# Sequence Changes in an 85-Residue Minibinder Against a Response Regulator

The target is a response regulator from Hyphomicrobiales.

Target sequence: MNALLRLVPAGPPRRAGHIASKTTTEQPGNGHQRPSTVLVVEDEILIRMPVADYLRDCGYRVLEASNAAEAQALFRASEPIEIVFSDVNMPGGMNGFALAQWVRQEYPDVRIILTSGIASTARNAEQVCAEGSFLEKPYSYEALAAHIKRLLAAGV

Starting binder sequence: SKEAFERLVRVAKKFMRQFRKAYPERLDLDRFVKKFVRHLEMNNYTGIKVKKLSENKYRIRLKYKKNRFTIIASKEGDDIWLNIR

Computed backbone of the complex, before any changes:
Amino acid sequence: MNALLRLVPAGPPRRAGHIASKTTTEQPGNGHQRPSTVLVVEDEILIRMPVADYLRDCGYRVLEASNAAEAQALFRASEPIEIVFSDVNMPGGMNGFALAQWVRQEYPDVRIILTSGIASTARNAEQVCAEGSFLEKPYSYEALAAHIKRLLAAGV
Amino acid sequence: SKEAFERLVRVAKKFMRQFRKAYPERLDLDRFVKKFVRHLEMNNYTGIKVKKLSENKYRIRLKYKKNRFTIIASKEGDDIWLNIR
């Protein structure tokens, strides 16, 4: 069996001047409890976007941040976040360990999952997250979703 | 198997859309292959072996369960092609 797929560039960006009047017209018609919110913290868009897409397909509300400062801003904006999934190695002044420590201190009900691809960093993350809240790279989307489900079931 | 092949095609198509969304103006083959391999790992593909055949062509070999696949990723002009076998 063979398949031939073609990817064509999207082309030049459209000129400025579009007015995106995206009015939210959500109708919570059922009185459902809201889906659990996962904050994904990852600086690389081709890691962050697919992870977020997968978790949304699983039924989660997903917030995205590209660094620790953005993540902290989302917490300070009173977003209801149940789980943080963060890469340990991020550019800037605060890495994933420091973010996890800050979240644990300021928002103790929030669960934390750290991920790393560097063996020495992975071992250090395991020591910081002795509760088994660590995913070593490479991980599958299914393994991540299972980890999240387990942490949410163990909550409260 | 036909089901395993069709799964790989869906995974590849999804990645191609995500890649274009992230890099809409110019498609870099080296970056594409690097990120595609990671996406394959995230989708439970194993035994991934990548060989650069030329400046504009890569061969990617991979496994899923009892199935083995070869993907030729190439750039022709501004376009990226995946030939999945």

The structures and binding outcomes reported here are all computed from modeled complexes of target and binder; none has been measured.

1. The candidate carries R31E, a mutation in the second helix of the binder. Against the target, the R31E variant is predicted to perform better than the parent sequence. In the parent, R31 makes no steady contact with the target. Its replacement, E31, lies near target residue E44, and two negative charges side by side are normally unfavorable. Elsewhere, binder residue R38 gains a salt bridge with E44 while still packing against I47 of the target. That new bridge may offset the like charges, but the contacts do not clearly account for the gain. R31E is carried forward into the parent sequence.

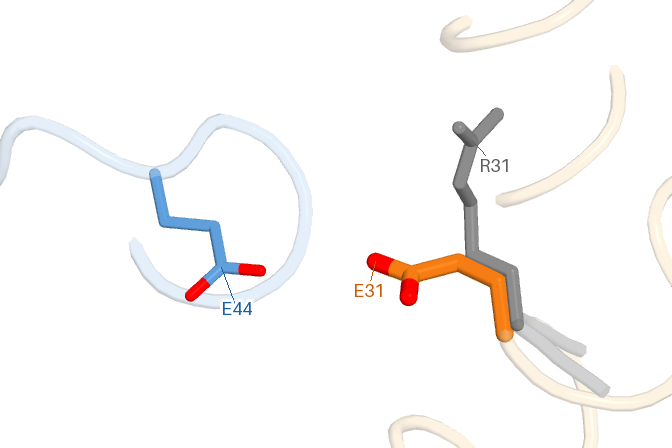
Close-up of R31E with target residue E44 in blue, the old side chain in gray and the new one in orange. Each close-up shows one of several predicted models, with close polar atoms joined by dashes; the text goes by what most predictions agree on, which may be fewer bonds.

2. The candidate carries R38I, also in the second helix of the binder. R38I can be thought of as an upgrade to binding, according to the prediction. In the parent, R38 forms a salt bridge with target residue E44 and packs against target residue I47. I38 gives up the salt bridge and keeps the packing on I47. A likely reason for the gain is that a nonpolar side chain suits the nonpolar I47 better than a charged one does. E44 is not left without a partner, since K35 of the binder still pairs with it. R38I joins R31E in the parent sequence.

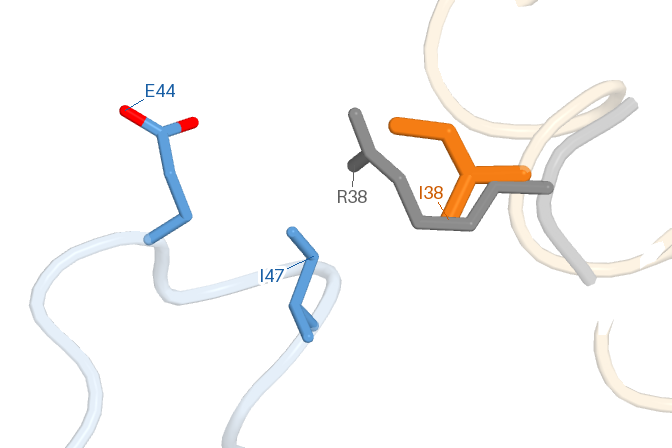
Close-up of R38I with target residues E44 and I47.

3. The candidate carries Y23R, in the loop that follows the first helix of the binder. With Y23R in place, the binder is predicted to hold the target more loosely than the parent sequence does. Y23 packs against target residue L46. R23 loses that packing and forms a salt bridge with the neighboring E44 of the target, while E31 of the binder comes to pack on L46 instead. The outcome suggests that an aromatic side chain against the nonpolar L46 is worth more at this position than an additional charge pair with E44. Y23R is dropped, and the parent sequence is unchanged.

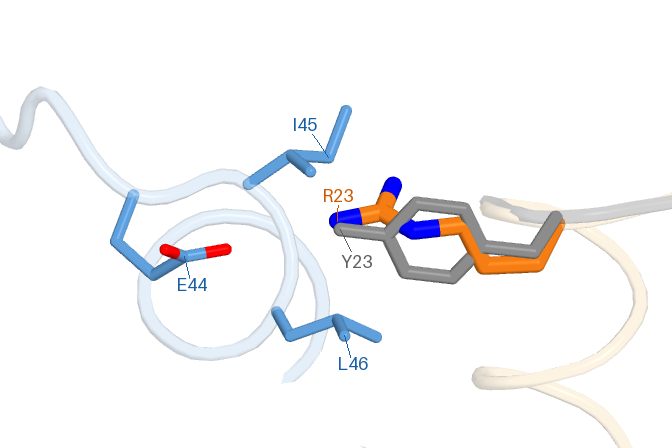
Close-up of Y23R with target residues E44, I45 and L46.

4. The candidate carries A22M, near the end of the first helix of the binder. A22M is predicted to leave the binder's hold on the target much looser than that of the parent sequence. The small A22 packs against target residues I45 and L46. M22 keeps both contacts and adds M49 of the target, while R20 of the binder loses its packing on P9. On contacts alone, the size of the drop is surprising. One plausible inference is that methionine is too bulky for a place that alanine fills well, so the added contact comes at a cost. A22M is dropped, and alanine stays.

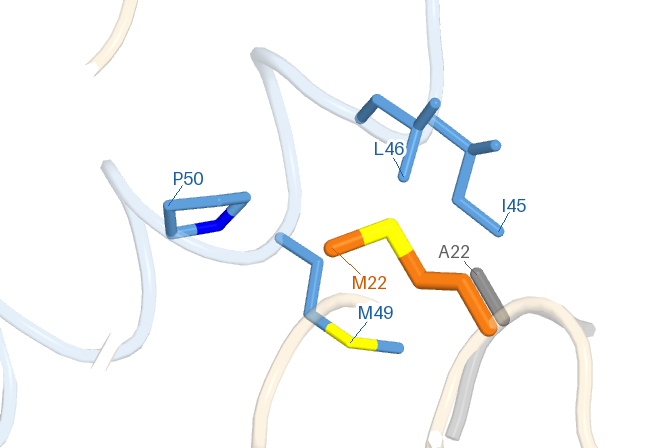
Close-up of A22M with target residues I45, L46, M49 and P50.

5. The candidate carries R85Y, at the last residue of the binder, on its fourth strand. The binder is altered by R85Y, but its predicted grip on the target stays about as it was in the parent sequence. R85 touches target residues M1 and N2 only faintly, and Y85 does the same. The mutation exchanges a positive charge for an aromatic ring, yet neither side chain finds a firm partner. The small effect is therefore consistent with a position at the margin of the interface. R85Y is not carried forward.

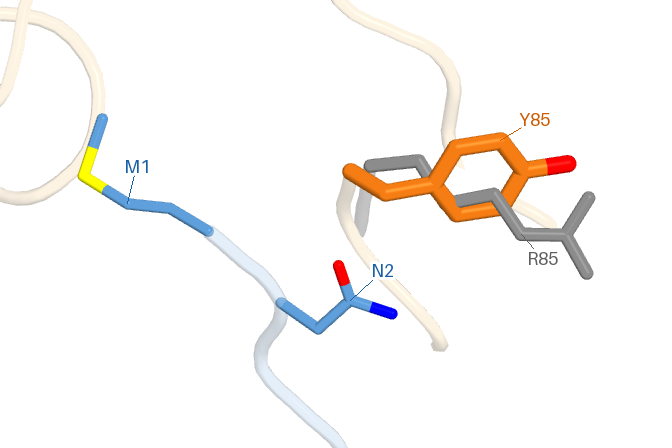
Close-up of R85Y with target residues M1 and N2.

6. The candidate carries Q18F, in the first helix of the binder. Against the target, the Q18F variant is predicted to perform better than the parent sequence. Q18 packs against target residues M49 and P50 and hydrogen-bonds to target residue D53. F18 gives up the hydrogen bond and packs against all three. Two contacts also appear elsewhere: K14 of the binder forms a salt bridge with D53, and N44 of the binder hydrogen-bonds to S140 of the target. The likely reason for the gain is that a large nonpolar ring suits M49 and P50 better than a polar amide, though the new contacts may contribute. Q18F is carried forward.

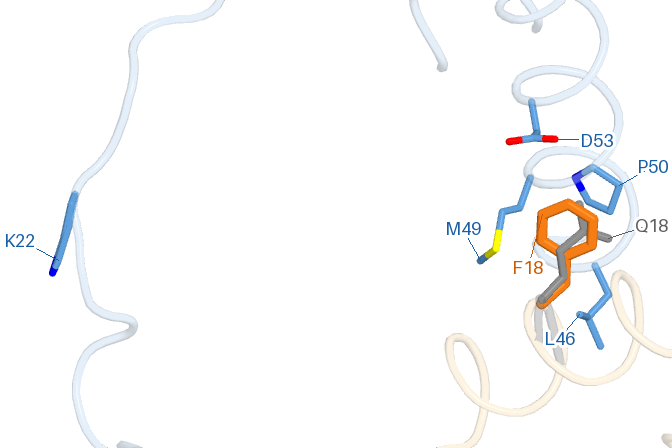
Close-up of Q18F with target residues K22, L46, M49, P50 and D53.

7. The candidate carries L27Y, in the loop before the second helix of the binder. L27Y can be thought of as a roughly neutral mutation for predicted binding. L27 packs against target residues L7 and P9. Y27 keeps both, adds packing on V8 of the target and makes a hydrogen bond to the V8 backbone. In exchange, I84 of the binder loses its packing on L5 of the target. The larger, more polar side chain gains contacts locally without a predicted benefit, perhaps because the loss at I84 offsets them. L27Y is not carried forward.

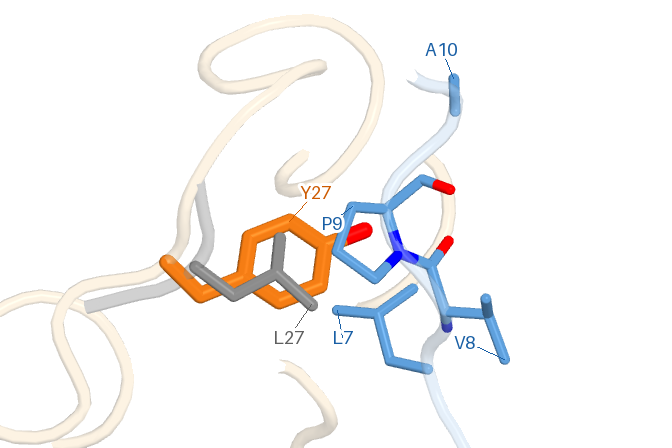
Close-up of L27Y with target residues L7, V8, P9 and A10.

8. The candidate carries D78R, in the loop leading into the fourth strand of the binder. With D78R in place, the binder is predicted to hold the target much as the parent sequence does. D78 packs against target residue P9, and so does R78. Away from the mutation, N44 of the binder loses its hydrogen bond to S140 of the target. Reversing the charge matters little here, plausibly because P9 is uncharged and offers neither side chain an ionic partner. D78R is not carried forward.

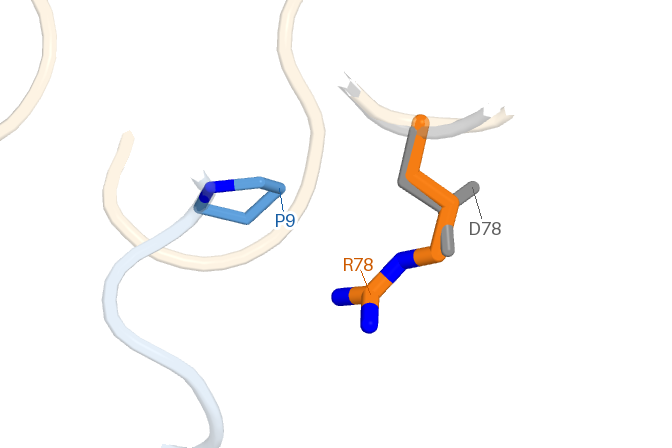
Close-up of D78R with target residue P9.

9. The candidate carries I80L, on the fourth strand of the binder. I80L is predicted to leave the binder's hold on the target about as it was in the parent sequence. The backbone of residue 80 hydrogen-bonds with the backbone of target residue L7 before and after the change, and L80 adds side-chain packing on L7. Around it, the binder's F15 gains packing on L46 of the target and L27 gains packing on V8, whereas F32 loses its contact with L7. Isoleucine and leucine are alike in size and polarity, which fits the small effect. I80L is not carried forward.

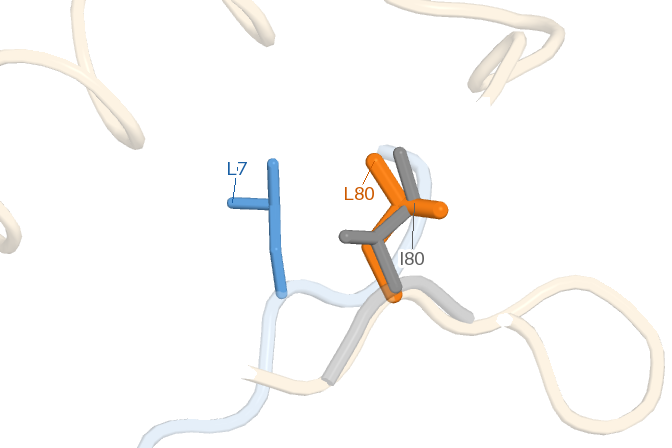
Close-up of I80L with target residue L7.

10. The candidate carries F19Y, in the first helix of the binder. The binder is altered by F19Y, while its predicted grip on the target is kept about as it was. F19 packs against target residue L46. Y19 retains that contact and also reaches L7 of the target, and Y23 of the binder gains packing on I45 of the target. These additions bring no clear predicted improvement. Both side chains present an aromatic ring to L46, which may be the feature that counts. F19Y is not carried forward.

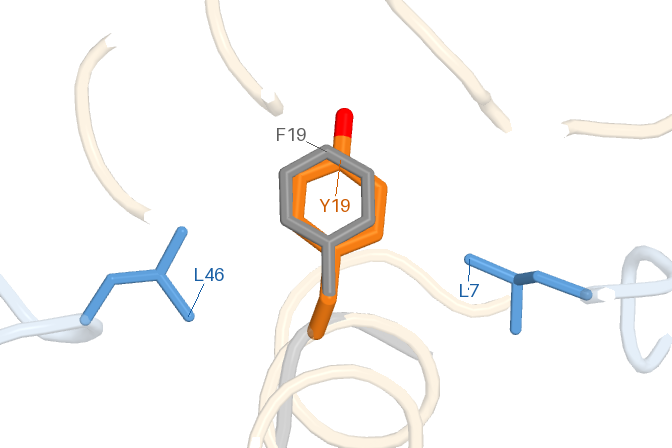
Close-up of F19Y with target residues L7 and L46.

11. The candidate carries L27V, at the same loop position of the binder as L27Y. Against the target, the L27V variant is predicted to perform about on par with the parent sequence. L27 packs against target residues L7 and P9, whereas the smaller V27 only grazes P9. Around V8 of the target, R20 of the binder loses its hydrogen bond to the backbone, and D79 of the binder loses its packing. I80 of the binder gains packing on L7. That gain may partly compensate, but the contacts do not fully explain why so many losses cost so little. L27V is not carried forward.

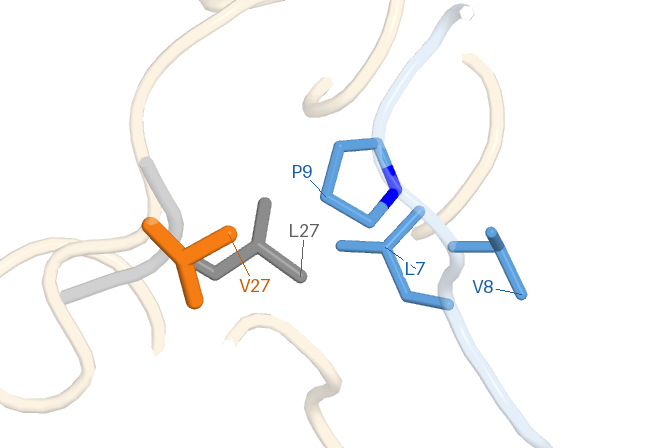
Close-up of L27V with target residues L7, V8 and P9.

12. The candidate carries E25K + D78E, two loop mutations in the binder. E25K + D78E can be thought of as a roughly neutral combination for predicted binding. E25 packs against target residue P12, while K25 makes only a faint contact with P9. At the other position, D78 and E78 both pack against P9 and both carry a negative charge. N44 of the binder again loses its hydrogen bond to S140 of the target. Because the mutations are made together, their separate effects cannot be told apart, and a small gain from one could hide a small loss from the other. Neither is carried forward.

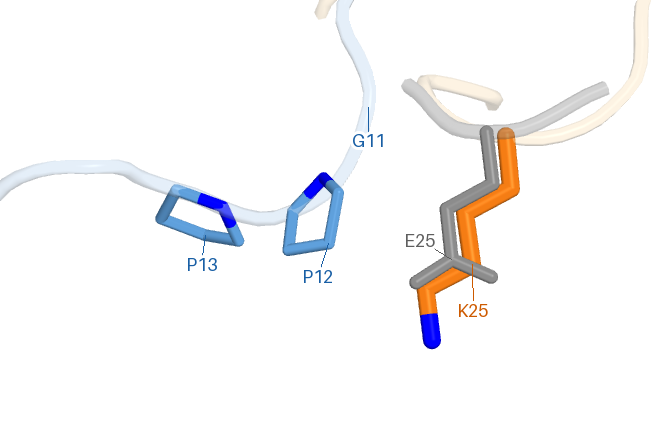
Close-up of E25K with target residues G11, P12 and P13.

13. The candidate carries W81F, on the fourth strand of the binder. With W81F in place, the binder is predicted to hold the target about as well as the parent sequence does. W81 packs against target residues L4 and R6, and F81 keeps both contacts. The neighboring N83 of the binder loses its packing on L4. Since the smaller ring still covers the same two target residues, an aromatic side chain of either size appears to be sufficient. W81F is not carried forward.

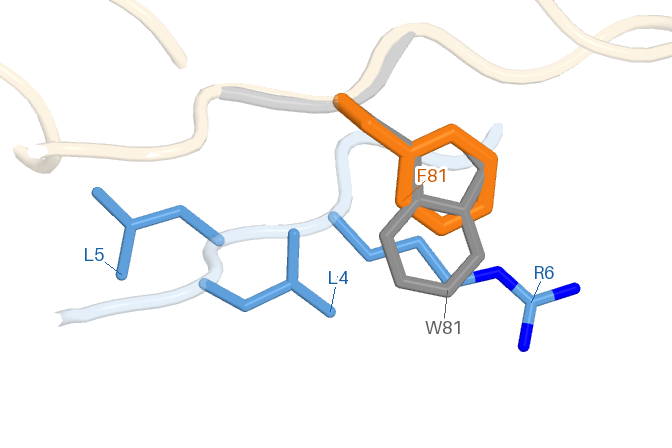
Close-up of W81F with target residues L4, L5 and R6.

14. The candidate carries F15V, in the first helix of the binder. F15V is predicted to leave the binder's hold on the target looser than that of the parent sequence. F15 makes only a faint contact with target residue L46, and V15 makes no steady contact at all. Elsewhere, the binder's H39 gains packing on P50 of the target and I80 gains packing on L7, while N44 loses its hydrogen bond to S140. That same loss accompanies roughly neutral candidates, so it is a weak explanation. The contacts leave the result largely unexplained. F15V is dropped.

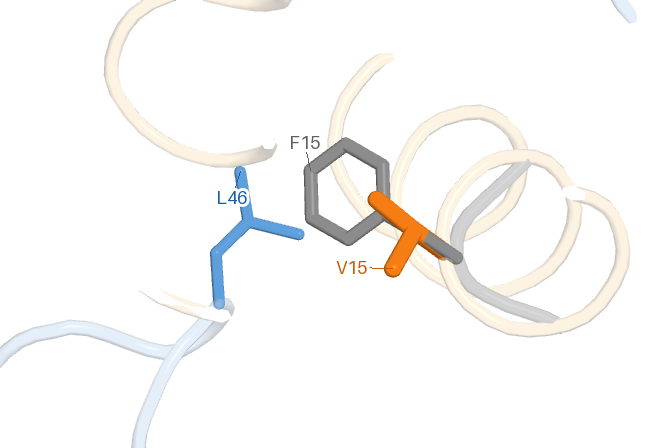
Close-up of F15V with target residue L46.

15. The candidate carries K35Y + N44K, one mutation in the second helix of the binder and one in the loop after it. The binder is altered by K35Y + N44K, and its predicted grip on the target is thereby tightened. K35 packs on target residues E44 and L46 and forms a salt bridge with E44. Y35 replaces the bridge with a hydrogen bond to E44, keeps the packing and extends it to I47. N44 hydrogen-bonds to target residues S140 and E142, whereas K44 packs on S140 and forms a salt bridge with E142. E31 of the binder is also no longer close to E44. Tyrosine's ring suits the nonpolar L46 and I47, and lysine's charge suits E142, but the gain cannot be assigned to either mutation alone. Both are carried forward.

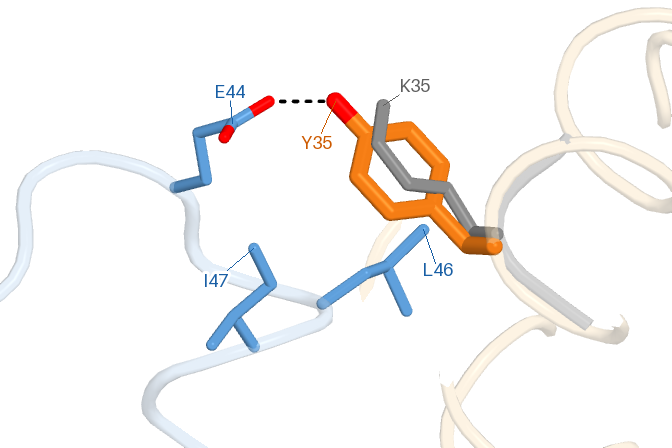
Close-up of K35Y with target residues E44, L46 and I47.

16. The candidate carries K2W, at the start of the first helix of the binder. Against the target, the K2W variant is predicted to perform about on par with the parent sequence. K2 packs against target residue M1, and W2 does the same, with no other change in contacts. A large aromatic ring might be expected to favor methionine over a charged side chain, but no clear advantage is predicted. K2W is not carried forward.

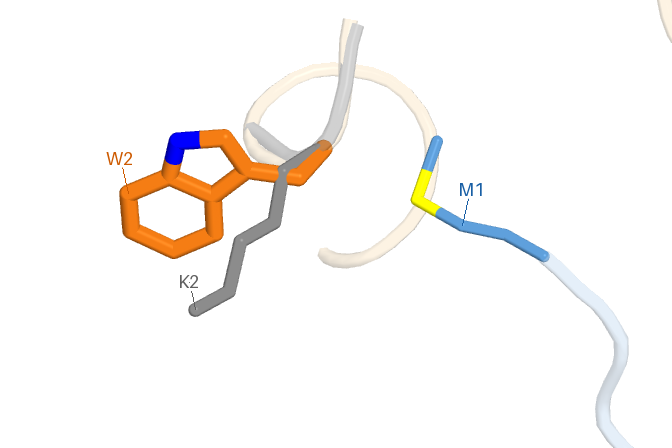
Close-up of K2W with target residue M1.

17. The candidate carries M42V, near the end of the second helix of the binder. M42V can be thought of as a downgrade to predicted binding. M42 packs against target residues Y139 and Y141 and shares a backbone-to-backbone hydrogen bond with Y141, and V42 preserves all of this. The losses fall on its neighbors: H39 of the binder gives up its hydrogen bond to Y141 and its packing there, and N43 also stops packing on Y141. The shorter valine may support this cluster around Y141 less well. M42V is dropped.

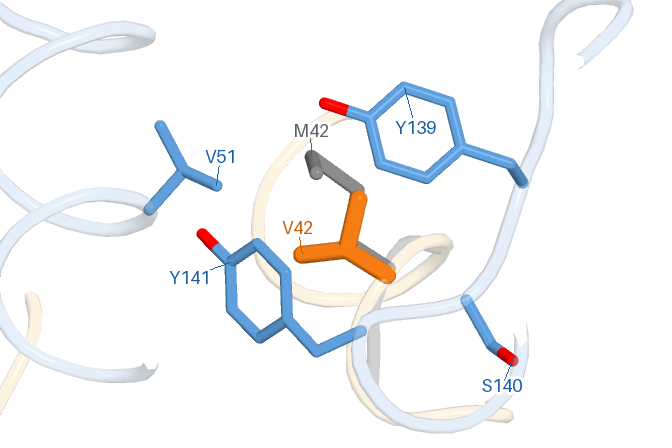
Close-up of M42V with target residues V51, Y139, S140 and Y141.

The best design combines R31E, R38I, Q18F, K35Y and N44K, and is predicted to bind far better than the starting sequence.

Final binder sequence: SKEAFERLVRVAKKFMRFFRKAYPERLDLDEFVKYFVIHLEMNKYTGIKVKKLSENKYRIRLKYKKNRFTIIASKEGDDIWLNIR

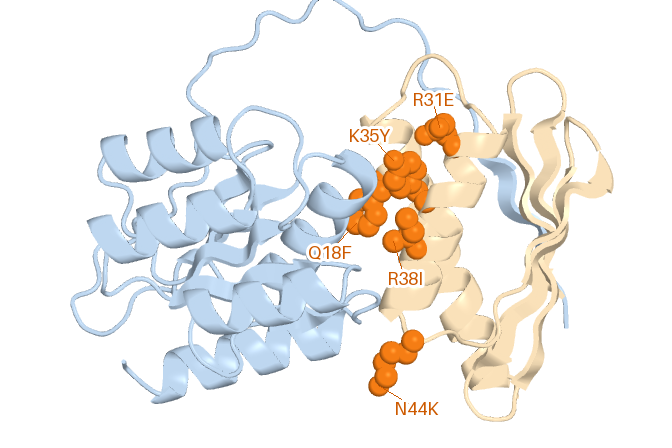
The whole final complex, with the target in pale blue, the binder in pale orange and the side chains that differ from the start as orange spheres.

**What this target wants from a binder**

The predictions favor nonpolar and aromatic side chains against the target's I45–P50 stretch. Phenylalanine at binder position 18 faces M49 and P50, isoleucine at 38 faces I47, and tyrosine at 23 covers L46. Position 22 should stay small, as methionine there is predicted to be strongly harmful. Position 19 accepts phenylalanine or tyrosine. Tyrosine at 35 also appears favorable beside E44, L46 and I47, though it was tested only together with N44K.

Charge is best placed where the target offers an opposite partner. In the final model, K14 pairs with D53 and D57, K44 with E142, and D79 with R6. A charge pair is not automatically a gain: giving up the bridge to E44 at position 38 is predicted to help, and gaining one at position 23 is predicted to hurt. Glutamate at 31 is favored, for reasons the contacts leave open.

Along the target's A3–L7 strand, the binder's fourth strand supplies backbone hydrogen bonds from positions 80, 82 and 84. Leucine is tolerated at 80 and phenylalanine at 81. Positions 2, 27, 78 and 85 also tolerate the changes tested, so they offer little predicted leverage.

The predictions advise against valine at 15 or 42. Methionine at 42 is best kept, along with the contacts its neighbors H39 and N43 make with Y141.